The surface this binder covers is a shallow patch where helices meet flexible loops. It mixes exposed greasy side chains with a few charged ones and some open backbone. It belongs to a histidine kinase from Bacteroidota, and the sequence shown may be one domain of that protein. Histidine kinases are signaling enzymes that use ATP to phosphorylate a histidine.

Target sequence: MDEDSLKYASINEGIDSAMIIISNQLGNIKVVKNYSTLPLIECYPGKLNQVFLNILSNAIFAIDKSFDKRPGGQITITTCLHQANYVEIIIEDNGIGMDEDTRNKIFNPFFTTKEVGEGTGLGMSISHTIIMKHNGIIQIKSSPGDGARFIINLPLRQDTPT

The binder is a small protein of 63 residues built from three helices.

Starting design: MSSKDLEFFKKSFEAARGEFEGLPKEERRKFILERLADFEKGFGEFLTDEEFEELKRFMLSYI

A model of the two together, with the target as the first chain:
């Protein structure tokens, strides 16, 4: 109903909301949460929740490819204040990981990613755009077999909606 | 206009050049039009109409 509007919201609560949505997909995946106490941040909460869902879904997919539903998969979520005026969000999995070519392409809406679920696989490129619209940065650290670590840095405020 | 989003998308399309530049013209056209349609569906809210038309002209120039 409501248009997604800029407001102050809890990042930790947003991540937990996304976790509830994908909870049926976790199976044997262990989730470790390392949340700091954070101020509310000025954001579009629905858009950021979409980012969290996209990253978590990617993590589940990568873990399932590595563990095939067996125990051992883990997602670790860390939030903290970073450099006074930013929040840092790290979502890490121990799934199959990505090679350099895949890492360089995952945010690009114009590369074909046939193996990524249904559709065009636009979730990560949309997530990148959402983070850019929040004046943030999203980075990936990953190697084949070593899981993936998504690092998001968001400012606490958006100064002006322009 | 100076959306850093528009410049990001132009650079992203150029980075994908290897996916289509070696194709016959009809296949290249199909590739580009399909990507444009998918982009409009997924990203239309992130660009103004003017920015989208500029991106469209940019992409179509590769046909």
């Amino acid at each position: 109903m409501d248009e997604d509007s800029l407001k102050y919201a809890s990042i930790n609560e947003g991540i937990d909301s996304a976790m509830i949505i994908i909870s049926n997909q976790l199976g044997n995946i262990k989730v470790v949460k390392n949340y700091s106490t954070l101020p509310l941040i000025e954001c579009y909460p629905g858009k950021l929740n979409q980012v969290f869902l996209n990253i978590l879904s990617n993590a589940i997919f990568a873990i399932d490819k590595s563990f095939d539903k067996r125990p051992g998969g883990q997602i670790t979520i860390t939030t903290c204040l970073h450099q006074a005026n930013y929040v840092e969000i790290i979502i890490e999995d121990n799934g199959i990981g990505m090679d350099e070519d895949t890492r360089n392409k995952i945010f690009n809406p114009f590369f074909t990613t046939k193996e990524v679920g249904e559709g065009t696989g636009l979730g990560m490129s949309i997530s990148h755009t959402i983070i850019m619209k929040h004046n943030g940065i999203i980075q990936i650290k990953s190697s084949p077999g070593d899981g993936a670590r998504f690092i998001i840095n968001l400012p606490l405020r958006q100064d002006t909606p322009t | 206009m100076s959306s850093k989003d528009l410049e990001f998308f132009k650079k992203s399309f150029e980075a994908a050049r290897g996916e289509f530049e070696g194709l016959p013209k009809e296949e290249r056209r199909k590739f580009i039009l399909e990507r444009l349609a998918d982009f409009e569906k997924g990203f239309g809210e992130f660009l103004t109409d003017e920015e989208f038309e500029e991106l469209k002209r940019f992409m179509l120039s590769y046909i």

The structures and the outcomes described here were all computed, and no binding was measured in a laboratory.

In the starting model, the target's loop residues Pro109, Phe110 and Phe111 formed the greasy center of the patch. Helix residues Ser125, Ile126, Thr129, Met132 and Lys133 lined one side, and Lys47 and Glu115 added charge. The binder's first helix supplied Asp5, Phe8, Phe9, Ser12, Phe13, Ala16 and Glu19. Its second supplied Arg35, Asp38, Phe39, Phe43, Glu45 and Phe46, and its third added Met59. Each variant below changed the best design so far and was compared with it.

## Variant 1: positions 9 and 19

The substitutions were Phe9→Tyr and Glu19→Gln, both on the first helix. Computed binding was about level with the starting design, which remained the best design so far.

Phe9 had packed against the target's Pro109, whereas Tyr9 formed a hydrogen bond to Thr129. Glu19 had rested on Phe111. Gln19 kept that contact and added a hydrogen bond to the backbone of Phe110. Both new side chains suited the polar groups nearby, but exchanging one kind of contact for another at position 9 may have limited the benefit.

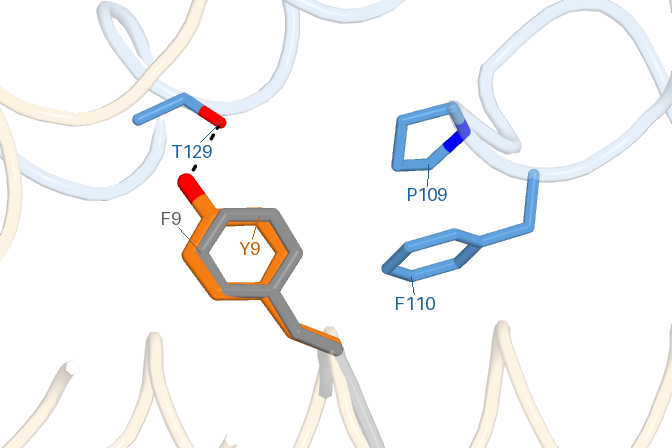
The binder's Phe9→Tyr substitution, with the old side chain in gray, the new one in orange and the target's Pro109, Phe110 and Thr129 in blue. These views use one predicted model apiece and draw its polar contacts as dashes; the text goes by what most predictions agree on, which may be fewer bonds.

## Variant 2: positions 45, 46 and 59

Here the substitutions were Glu45→Tyr and Phe46→Tyr on the second helix, and Met59→Gly on the third. The variant was predicted to bind more weakly than the best design so far, so none of them was kept.

Glu45 had formed a salt bridge with the target's Lys47, and Tyr45 only grazed that residue. Met59 had lain against Phe110, while Gly59 made no lasting contact. Position 46 told a different story: Tyr46 still packed against Thr129 and Lys133, and reached Ile130 too. The likelier costs were therefore the lost charge pairing and the lost greasy side chain, though the variant cannot separate them.

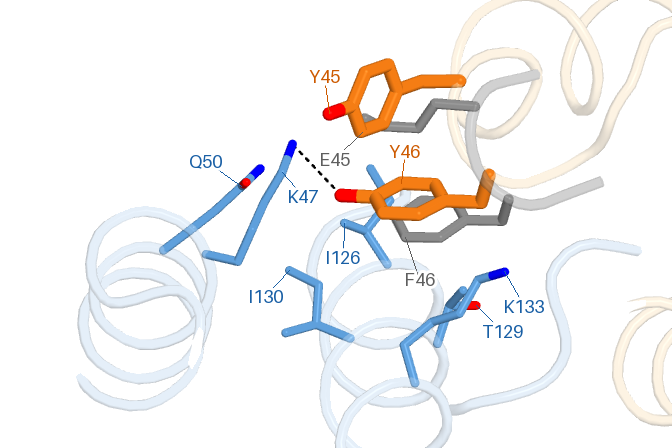
The binder's Phe46→Tyr and Glu45→Tyr substitutions beside the target's Lys47, Gln50, Ile126, Thr129, Ile130 and Lys133.

## Variant 3: positions 13, 38, 39 and 45

Four substitutions came together: Phe13→Ser, Asp38→Ser, Phe39→Leu and Glu45→Asp. This variant was expected to be a weaker binder, and the best design so far was unchanged.

Ser13 still touched the target's Phe110, and Leu39 still covered Pro109 and Phe110. Asp45 kept the salt bridge with Lys47 but also sat near the target's Asp4, which carries the same charge. Ser38 lost the contact Asp38 had made with Thr120. Since most contacts survived in name, the drop may reflect smaller side chains covering less of the greasy loop.

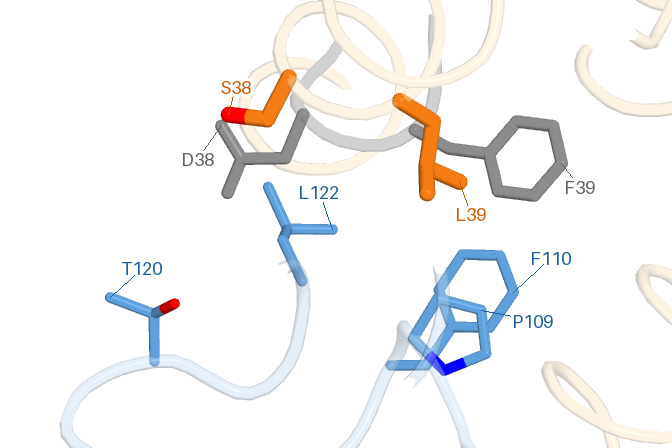
The binder's Phe39→Leu and Asp38→Ser substitutions near the target's Pro109, Phe110, Thr120 and Leu122.

## Variant 4: positions 8 and 39

Phe8→Trp on the first helix was joined by Phe39→Asn on the second. The pair was predicted to destabilize the complex by a large margin, and neither change was carried forward.

Phe8 had packed against the target's His128 and Met132, and Trp8 kept only His128. Asn39 left Pro109 and Phe110 for Leu122. The binder's Phe43, itself unchanged, moved onto Phe110 and gave up Pro109, Ser125 and Ile126. A plausible reading is that greasy contact was lost around Phe43 with nothing to replace it. Which substitution set this off is unclear.

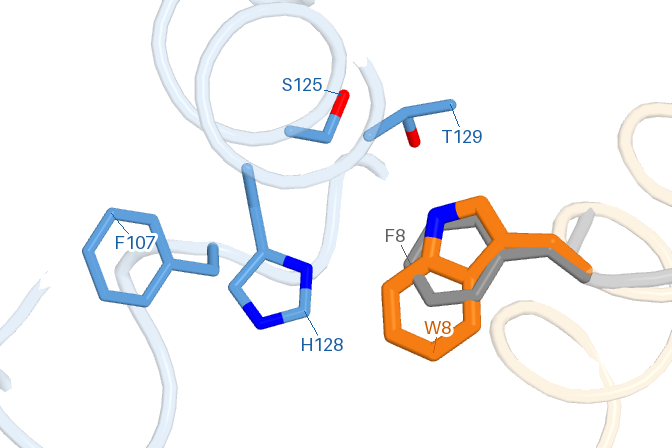
The binder's Phe8→Trp substitution, with the old binder laid onto the new pose, near the target's Phe107, Ser125, His128 and Thr129.

## Variant 5: positions 4, 8 and 45

The substitutions were Lys4→Ala, Phe8→Met and Glu45→Leu. Computed binding went down, and the starting design stayed in place.

All three new side chains lacked a steady contact with the target. Lys4 had only brushed Met132, so little was lost there. Phe8 had covered His128 and Met132, and Glu45 had paired with Lys47. Leucine has no charge with which to replace that salt bridge, which probably contributed, but the loss at position 8 came at the same time.

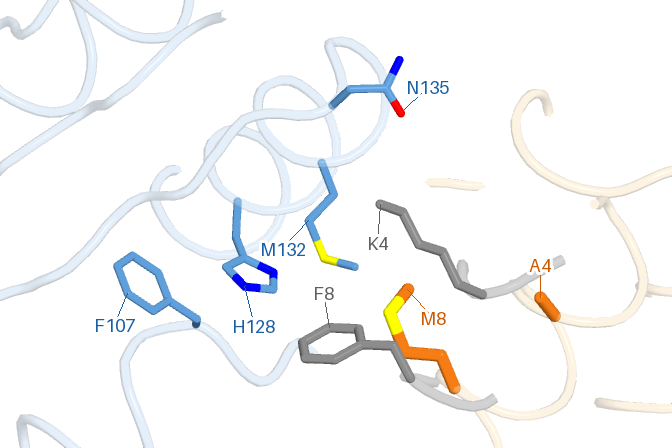
The binder's Phe8→Met and Lys4→Ala substitutions near the target's Phe107, His128, Met132 and Asn135.

## Variant 6: positions 12, 13 and 46

This variant combined Ser12→Asp, Phe13→His and Phe46→Val. It scored far below the best design so far in predicted binding, and all three were dropped.

Ser12 had made a backbone hydrogen bond to the target's Asn108 and packed against Phe110, which Phe13 also covered. Phe46 had rested on Thr129 and Lys133. The model did not settle on a reliable placement for the variant, so its new contacts cannot be read. The contacts therefore do not show which substitution mattered most.

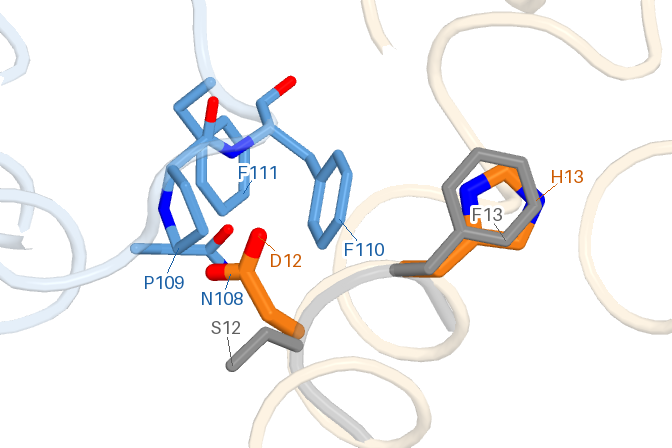
The binder's Ser12→Asp and Phe13→His substitutions, with the variant laid onto the earlier design's pose, near the target's Asn108, Pro109, Phe110 and Phe111.

## Variant 7: positions 5, 8 and 19

Three first-helix substitutions were made: Asp5→Ile, Phe8→Trp and Glu19→Gln. The variant was predicted to bind more tightly and became the best design so far, with all three carried forward.

Asp5 had formed a salt bridge with the target's Lys133, while Ile5 packed against Met132 and Lys133. Trp8 kept His128 and Met132 and added Phe107. Gln19 made a hydrogen bond to the backbone of Phe110. Nearby, the binder's Lys4 gained contact with Met132, and Phe9 with Thr129. Broader greasy contact along this helix is the likeliest gain, though no single substitution can claim it.

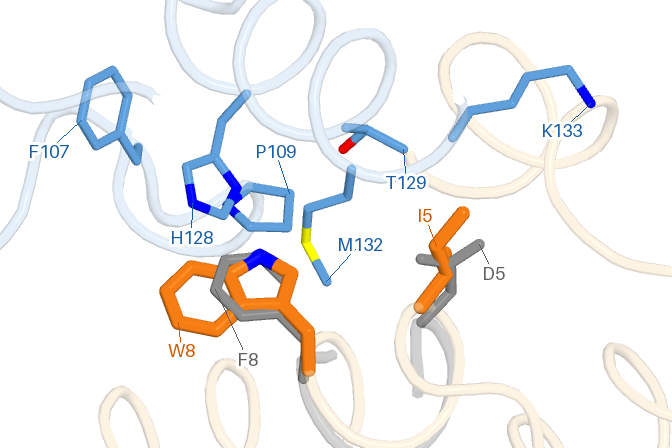
The binder's Phe8→Trp and Asp5→Ile substitutions near the target's Phe107, Pro109, His128, Thr129, Met132 and Lys133.

## Variant 8: positions 4 and 44

Lys4→Arg, near the start of the first helix, was paired with Gly44→Arg on the second. Together they were predicted to stabilize the complex, so both joined the best design so far.

Lys4 had packed against the target's Met132 and made a hydrogen bond to Asn135. Arg4 kept that bond and added others to the backbone of Met132 and Gly136. Arginine can form more hydrogen bonds at once than lysine, which fits the open backbone here. Position 44 had no steady contact before or after, so any part it played is not visible.

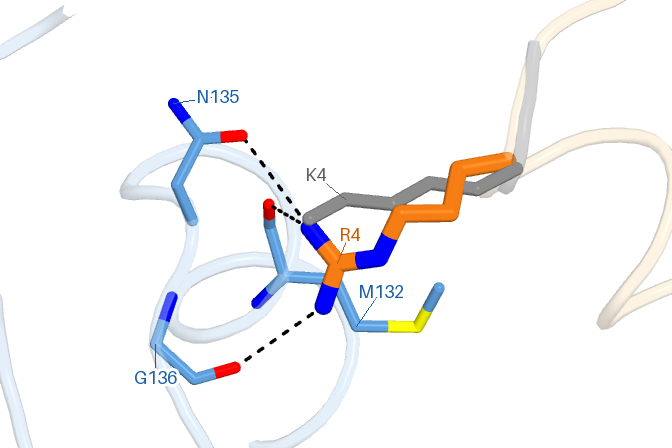
The binder's Lys4→Arg substitution near the target's Met132, Asn135 and Gly136.

## Variant 9: positions 19, 35, 38 and 39

The substitutions were Gln19→Met, Arg35→Leu, Asp38→Glu and Phe39→Lys. The result was a predicted loss of binding, and the best design so far was kept.

Met19 touched the target's Phe111 and Glu115 but lost the hydrogen bond to the backbone of Phe110. Leu35 still lay on Phe110. Lys39 exchanged packing on Pro109 and Phe110 for a hydrogen bond to the backbone of Pro109. Position 38 made no steady contact either way. The binder's Phe43 shifted to Phe110, leaving Pro109, Leu122 and Ser125, and this loss of greasy cover may have weighed most.

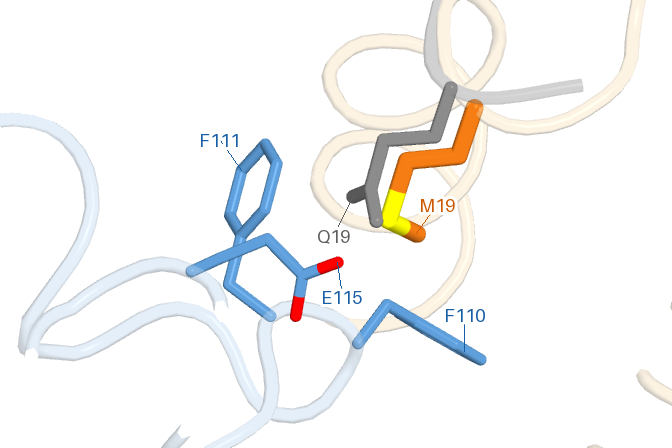
The binder's Gln19→Met substitution near the target's Phe110, Phe111 and Glu115.

## Variant 10: positions 4 and 46

Arg4→Gln and Phe46→Val changed one residue on each of the first two helices. The variant was expected to be a much weaker binder, and neither substitution was kept.

Arg4 lost its hydrogen bonds to the target's Met132, Asn135 and Gly136, and Gln4 only skimmed Met132. Phe46 had covered Thr129, Ile130 and Lys133, while Val46 reached Thr129 alone. A new salt bridge between the binder's Arg35 and the target's Glu115 did not make up the difference. Valine's smaller size offers one reason, but the loss at position 4 is tangled up with it.

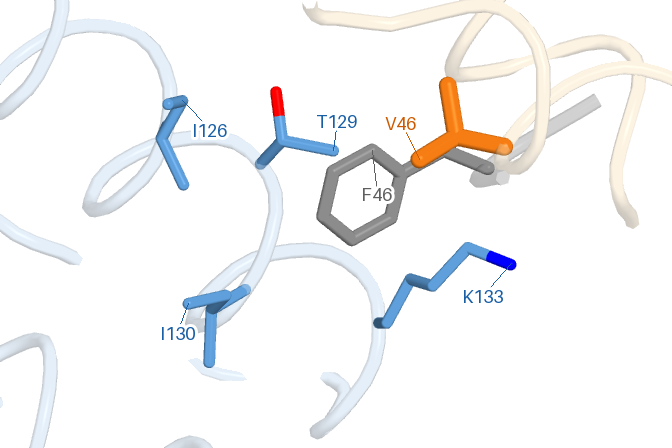
The binder's Phe46→Val substitution near the target's Ile126, Thr129, Ile130 and Lys133.

## Variant 11: positions 4 and 46

The same two positions changed again, this time as Arg4→Tyr and Phe46→Leu. Computed binding went down sharply, and the best design so far stood.

Tyr4 packed against the target's Met132 but made none of arginine's hydrogen bonds. Leu46 held on to Thr129 and Lys133 and gave up Ile130. The binder's Trp8 gained Pro109. Leucine is greasy but not aromatic, so it may cover this helix less fully than phenylalanine, although the lost hydrogen bonds could matter as much.

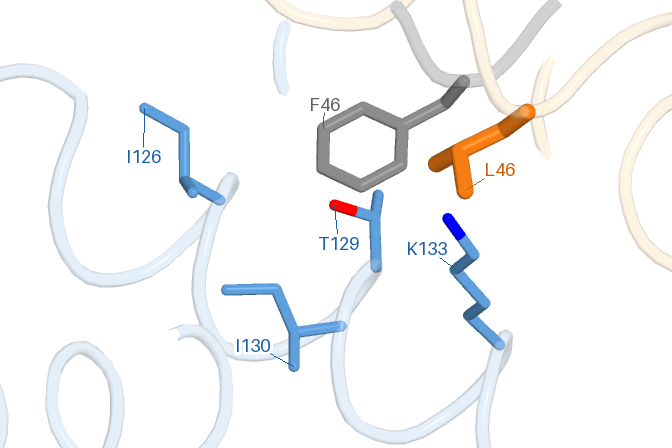
The binder's Phe46→Leu substitution near the target's Ile126, Thr129, Ile130 and Lys133.

## Variant 12: positions 4, 5, 9 and 25

The substitutions were Arg4→Lys, Ile5→Thr, Phe9→Tyr and Lys25→Arg. Predicted binding was roughly unchanged, so the best design so far stayed as it was.

Lys4 packed against the target's Met132 without arginine's hydrogen bonds. Thr5 touched only Lys133, where Ile5 had also covered Thr129 and Met132. Tyr9 kept Pro109 and formed a hydrogen bond to Thr129. Position 25 lay away from the target. The losses at positions 4 and 5 may have been offset by Tyr9, whose polar group suits a threonine neighbor.

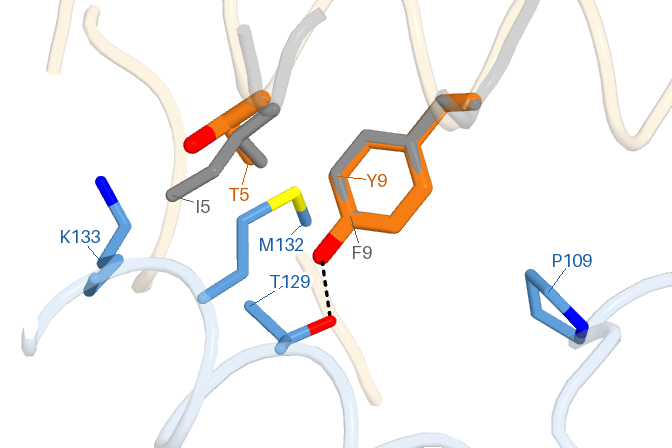
The binder's Phe9→Tyr and Ile5→Thr substitutions near the target's Pro109, Thr129, Met132 and Lys133.

## Variant 13: positions 5, 34, 38 and 39

This variant carried Ile5→His, Glu34→Trp, Asp38→Glu and Phe39→Pro. It was predicted to destabilize the complex severely, and nothing was carried forward.

His5 touched only the target's Met132. Pro39 lost both Pro109 and Phe110, and the binder's Phe43 let go of Leu122, Ser125 and Ile126. Positions 34 and 38 made no steady contact before or after. Proline fits poorly inside a helix, so it may have disturbed the second helix, but the weaker contact at position 5 is a rival explanation.

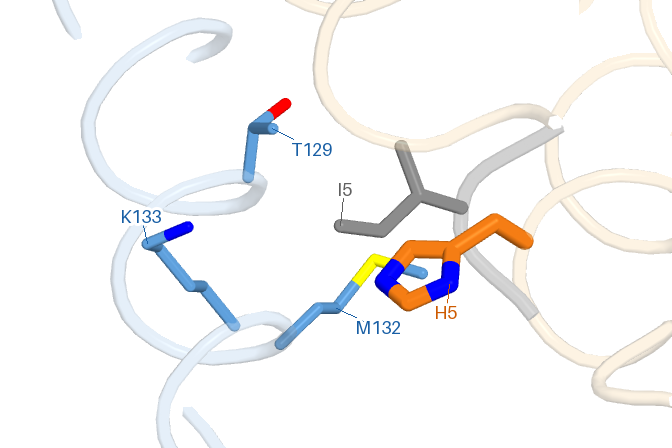
The binder's Ile5→His substitution near the target's Thr129, Met132 and Lys133.

## Variant 14: positions 19 and 43

Gln19→Val and Phe43→Val were made together. The variant was predicted to bind more weakly, leaving the best design so far in place.

Phe43 had spread across the target's Pro109, Leu122, Ser125 and Ile126, and Val43 reached none of them steadily. Val19 still lay on Phe111 but could not form glutamine's hydrogen bond to the backbone of Phe110. The simplest inference is that valine was too small to fill the space at position 43, with the change at 19 perhaps adding to the cost.

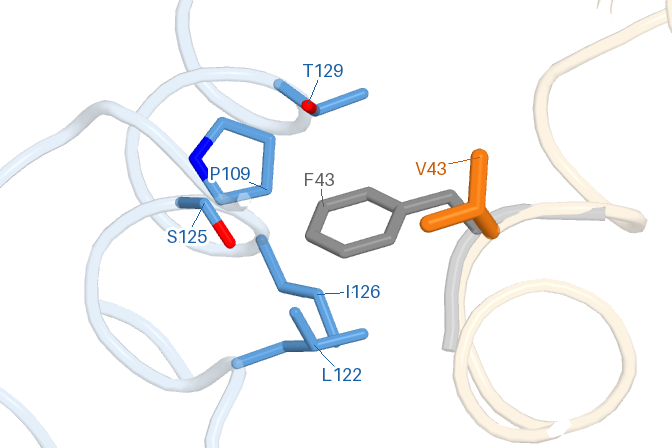
The binder's Phe43→Val substitution near the target's Pro109, Leu122, Ser125, Ile126 and Thr129.

## Variant 15: positions 4, 5 and 12

Arg4→Gln, Ile5→Trp and Ser12→Asn all fell on the first helix. In predicted binding the variant scored far below the best design so far, and all three were set aside.

Asn12 looked favorable by itself: it kept the backbone hydrogen bond to the target's Asn108, added another and still covered Pro109 and Phe110. Elsewhere, Gln4 lost arginine's hydrogen bonds, and Trp5 no longer touched Lys133. The binder's Trp8 left Phe107, Phe39 left Pro109 and Phe46 left Ile130. Bulky Trp5 may have pushed its neighbors out of place. The contacts at position 12 do not explain the drop.

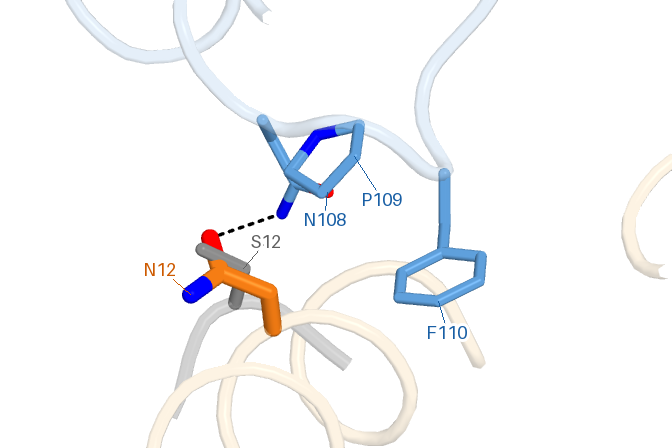
The binder's Ser12→Asn substitution near the target's Asn108, Pro109 and Phe110.

## Variant 16: positions 13, 19, 34 and 59

The substitutions were Phe13→Leu, Gln19→Arg, Glu34→Lys and Met59→Glu. Computed binding fell by a wide margin, and the best design so far was retained.

Leu13, Arg19 and Glu59 all lacked steady contact with the target, so Phe110 lost three partners and Phe111 lost one. The binder's Ser12 also lost its backbone hydrogen bond to Asn108, and Ala16 left Phe111. Position 34 had not been in contact. Putting a charge at position 59, beside a greasy phenylalanine, is one likely cost among several.

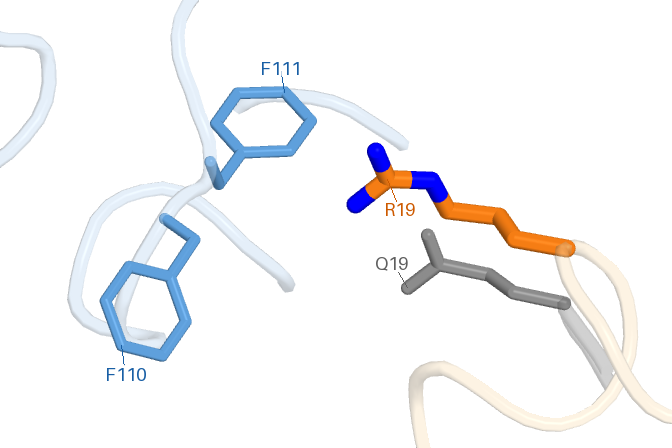
The binder's Gln19→Arg substitution near the target's Phe110 and Phe111.

## Variant 17: positions 9, 31, 39 and 42

Phe9→Tyr was combined with three second-helix substitutions, Phe31→Trp, Phe39→Asn and Gly42→Met. This variant was predicted to bind more tightly, and all four entered the best design so far.

Tyr9 kept the target's Pro109 and formed a hydrogen bond to Thr129. Asn39 stayed on Pro109 and made a hydrogen bond to its backbone. Met42 covered Pro109, Ser125 and Ile126, where Gly42 had scarcely reached Ile126. The binder's Phe43 moved to Phe110, and Arg35 gained a salt bridge with Glu115. Trp31 made only slight contact. Met42 probably helped by covering surface that Phe43 had left, but the four effects cannot be separated.

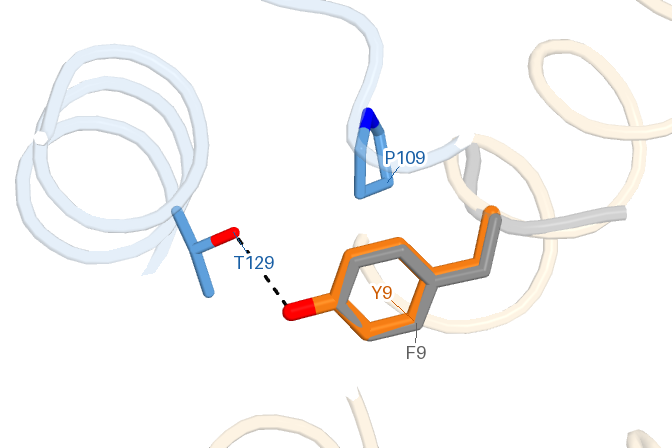
The binder's Phe9→Tyr substitution near the target's Pro109 and Thr129.

## Variant 18: positions 1, 13 and 43

The substitutions were Met1→Gln, Phe13→Leu and Phe43→Tyr. The variant was expected to be a weaker binder, and none of the three was kept.

Gln1 made only passing contact with the target's Lys133 and Asn135. Leu13 still lay on Phe110, but Tyr43 hardly reached it. The binder's Arg35 lost its hydrogen bond to the backbone of Phe110 and its contact with Thr112. Weaker cover of Phe110 is the likeliest common thread, with positions 13 and 43 both possible sources.

## Variant 19: positions 5, 16, 19 and 43

This variant combined Ile5→Val, Ala16→Pro, Gln19→Glu and Phe43→Val. Its predicted binding was far weaker, and the best design so far was unchanged.

Val5 kept the target's Thr129 and Met132 but lost Lys133. Pro16 still touched Phe111. Glu19 sat near Glu115, which has the same charge, and the binder's Arg35 lost its salt bridge with that residue. Val43 made no steady contact where Phe43 had covered Phe110. The missing aromatic ring at position 43 is a plausible part of the loss, but not a proven one.

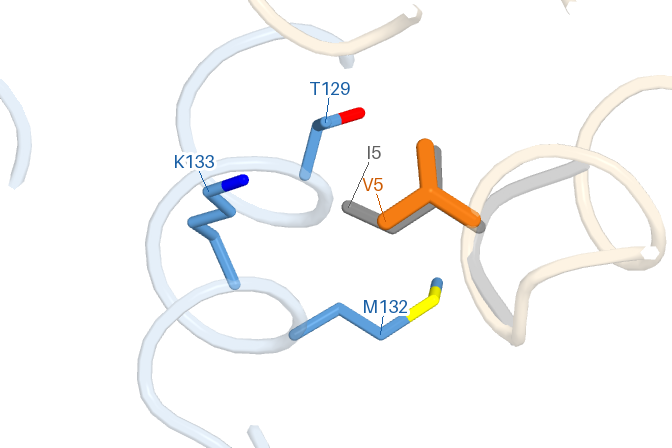
The binder's Ile5→Val substitution near the target's Thr129, Met132 and Lys133.

## The overall best design

The variant with Tyr9, Trp31, Asn39 and Met42 remained the best overall. It also carried Arg4, Ile5, Trp8, Gln19 and Arg44 from earlier rounds, and was predicted to bind far more tightly than the starting design.

Final design: MSSRILEWYKKSFEAARGQFEGLPKEERRKWILERLADNEKMFREFLTDEEFEELKRFMLSYI

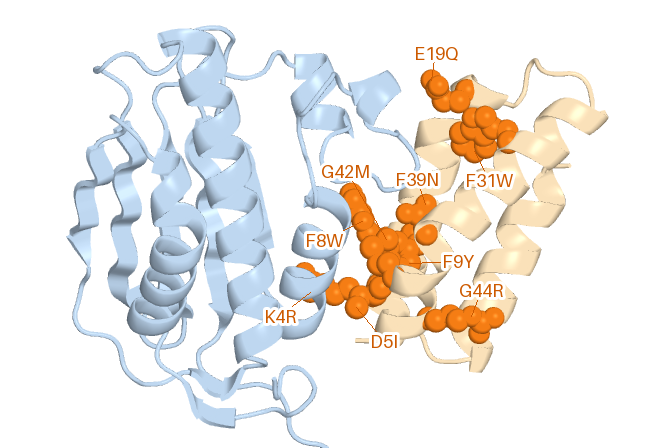
The whole final complex, with the target in pale blue, the binder in pale orange and the side chains that differ from the start as orange spheres.

## What this target wants from a binder

The predictions favor a first helix that lays greasy and aromatic side chains along the target, with polar groups where backbone or threonine is exposed. Substitutions always came in groups, so each lesson below is a tendency.

At position 4, arginine suits the exposed backbone around Met132. Lysine appeared in a variant that held level, while alanine, glutamine and tyrosine appeared only in weaker ones. Position 5 favors isoleucine against Met132 and Lys133. Threonine was tolerated in one combination, but valine, histidine and tryptophan all came with large predicted losses. Tryptophan at position 8 depends on its setting, since it appeared in both a much weaker variant and a stronger one. Position 9 accepts phenylalanine or tyrosine, and tyrosine can reach Thr129.

Serine at 12 and phenylalanine at 13 are best kept, as every replacement came with a predicted loss. Glutamine is a sound choice at 19, where methionine, valine and arginine fared worse in combination.

On the second helix, phenylalanine is favored at 43 and 46, and even tyrosine came with weaker predicted binding at both. Methionine at 42 adds useful greasy cover. Asparagine at 39 worked alongside it but not in an earlier combination. Arginine at 35 can serve both Phe110 and Glu115, and glutamate at 45 pairs with Lys47. On the third helix, methionine at 59 suits Phe110 better than glycine or glutamate appeared to.

The predictions advise against shrinking the aromatic residues that cover the loop, placing charge against Phe110, putting proline within the helices, or giving up the hydrogen bonds of Arg4. They also caution against judging a substitution by its own contacts alone, because neighboring side chains often moved with it.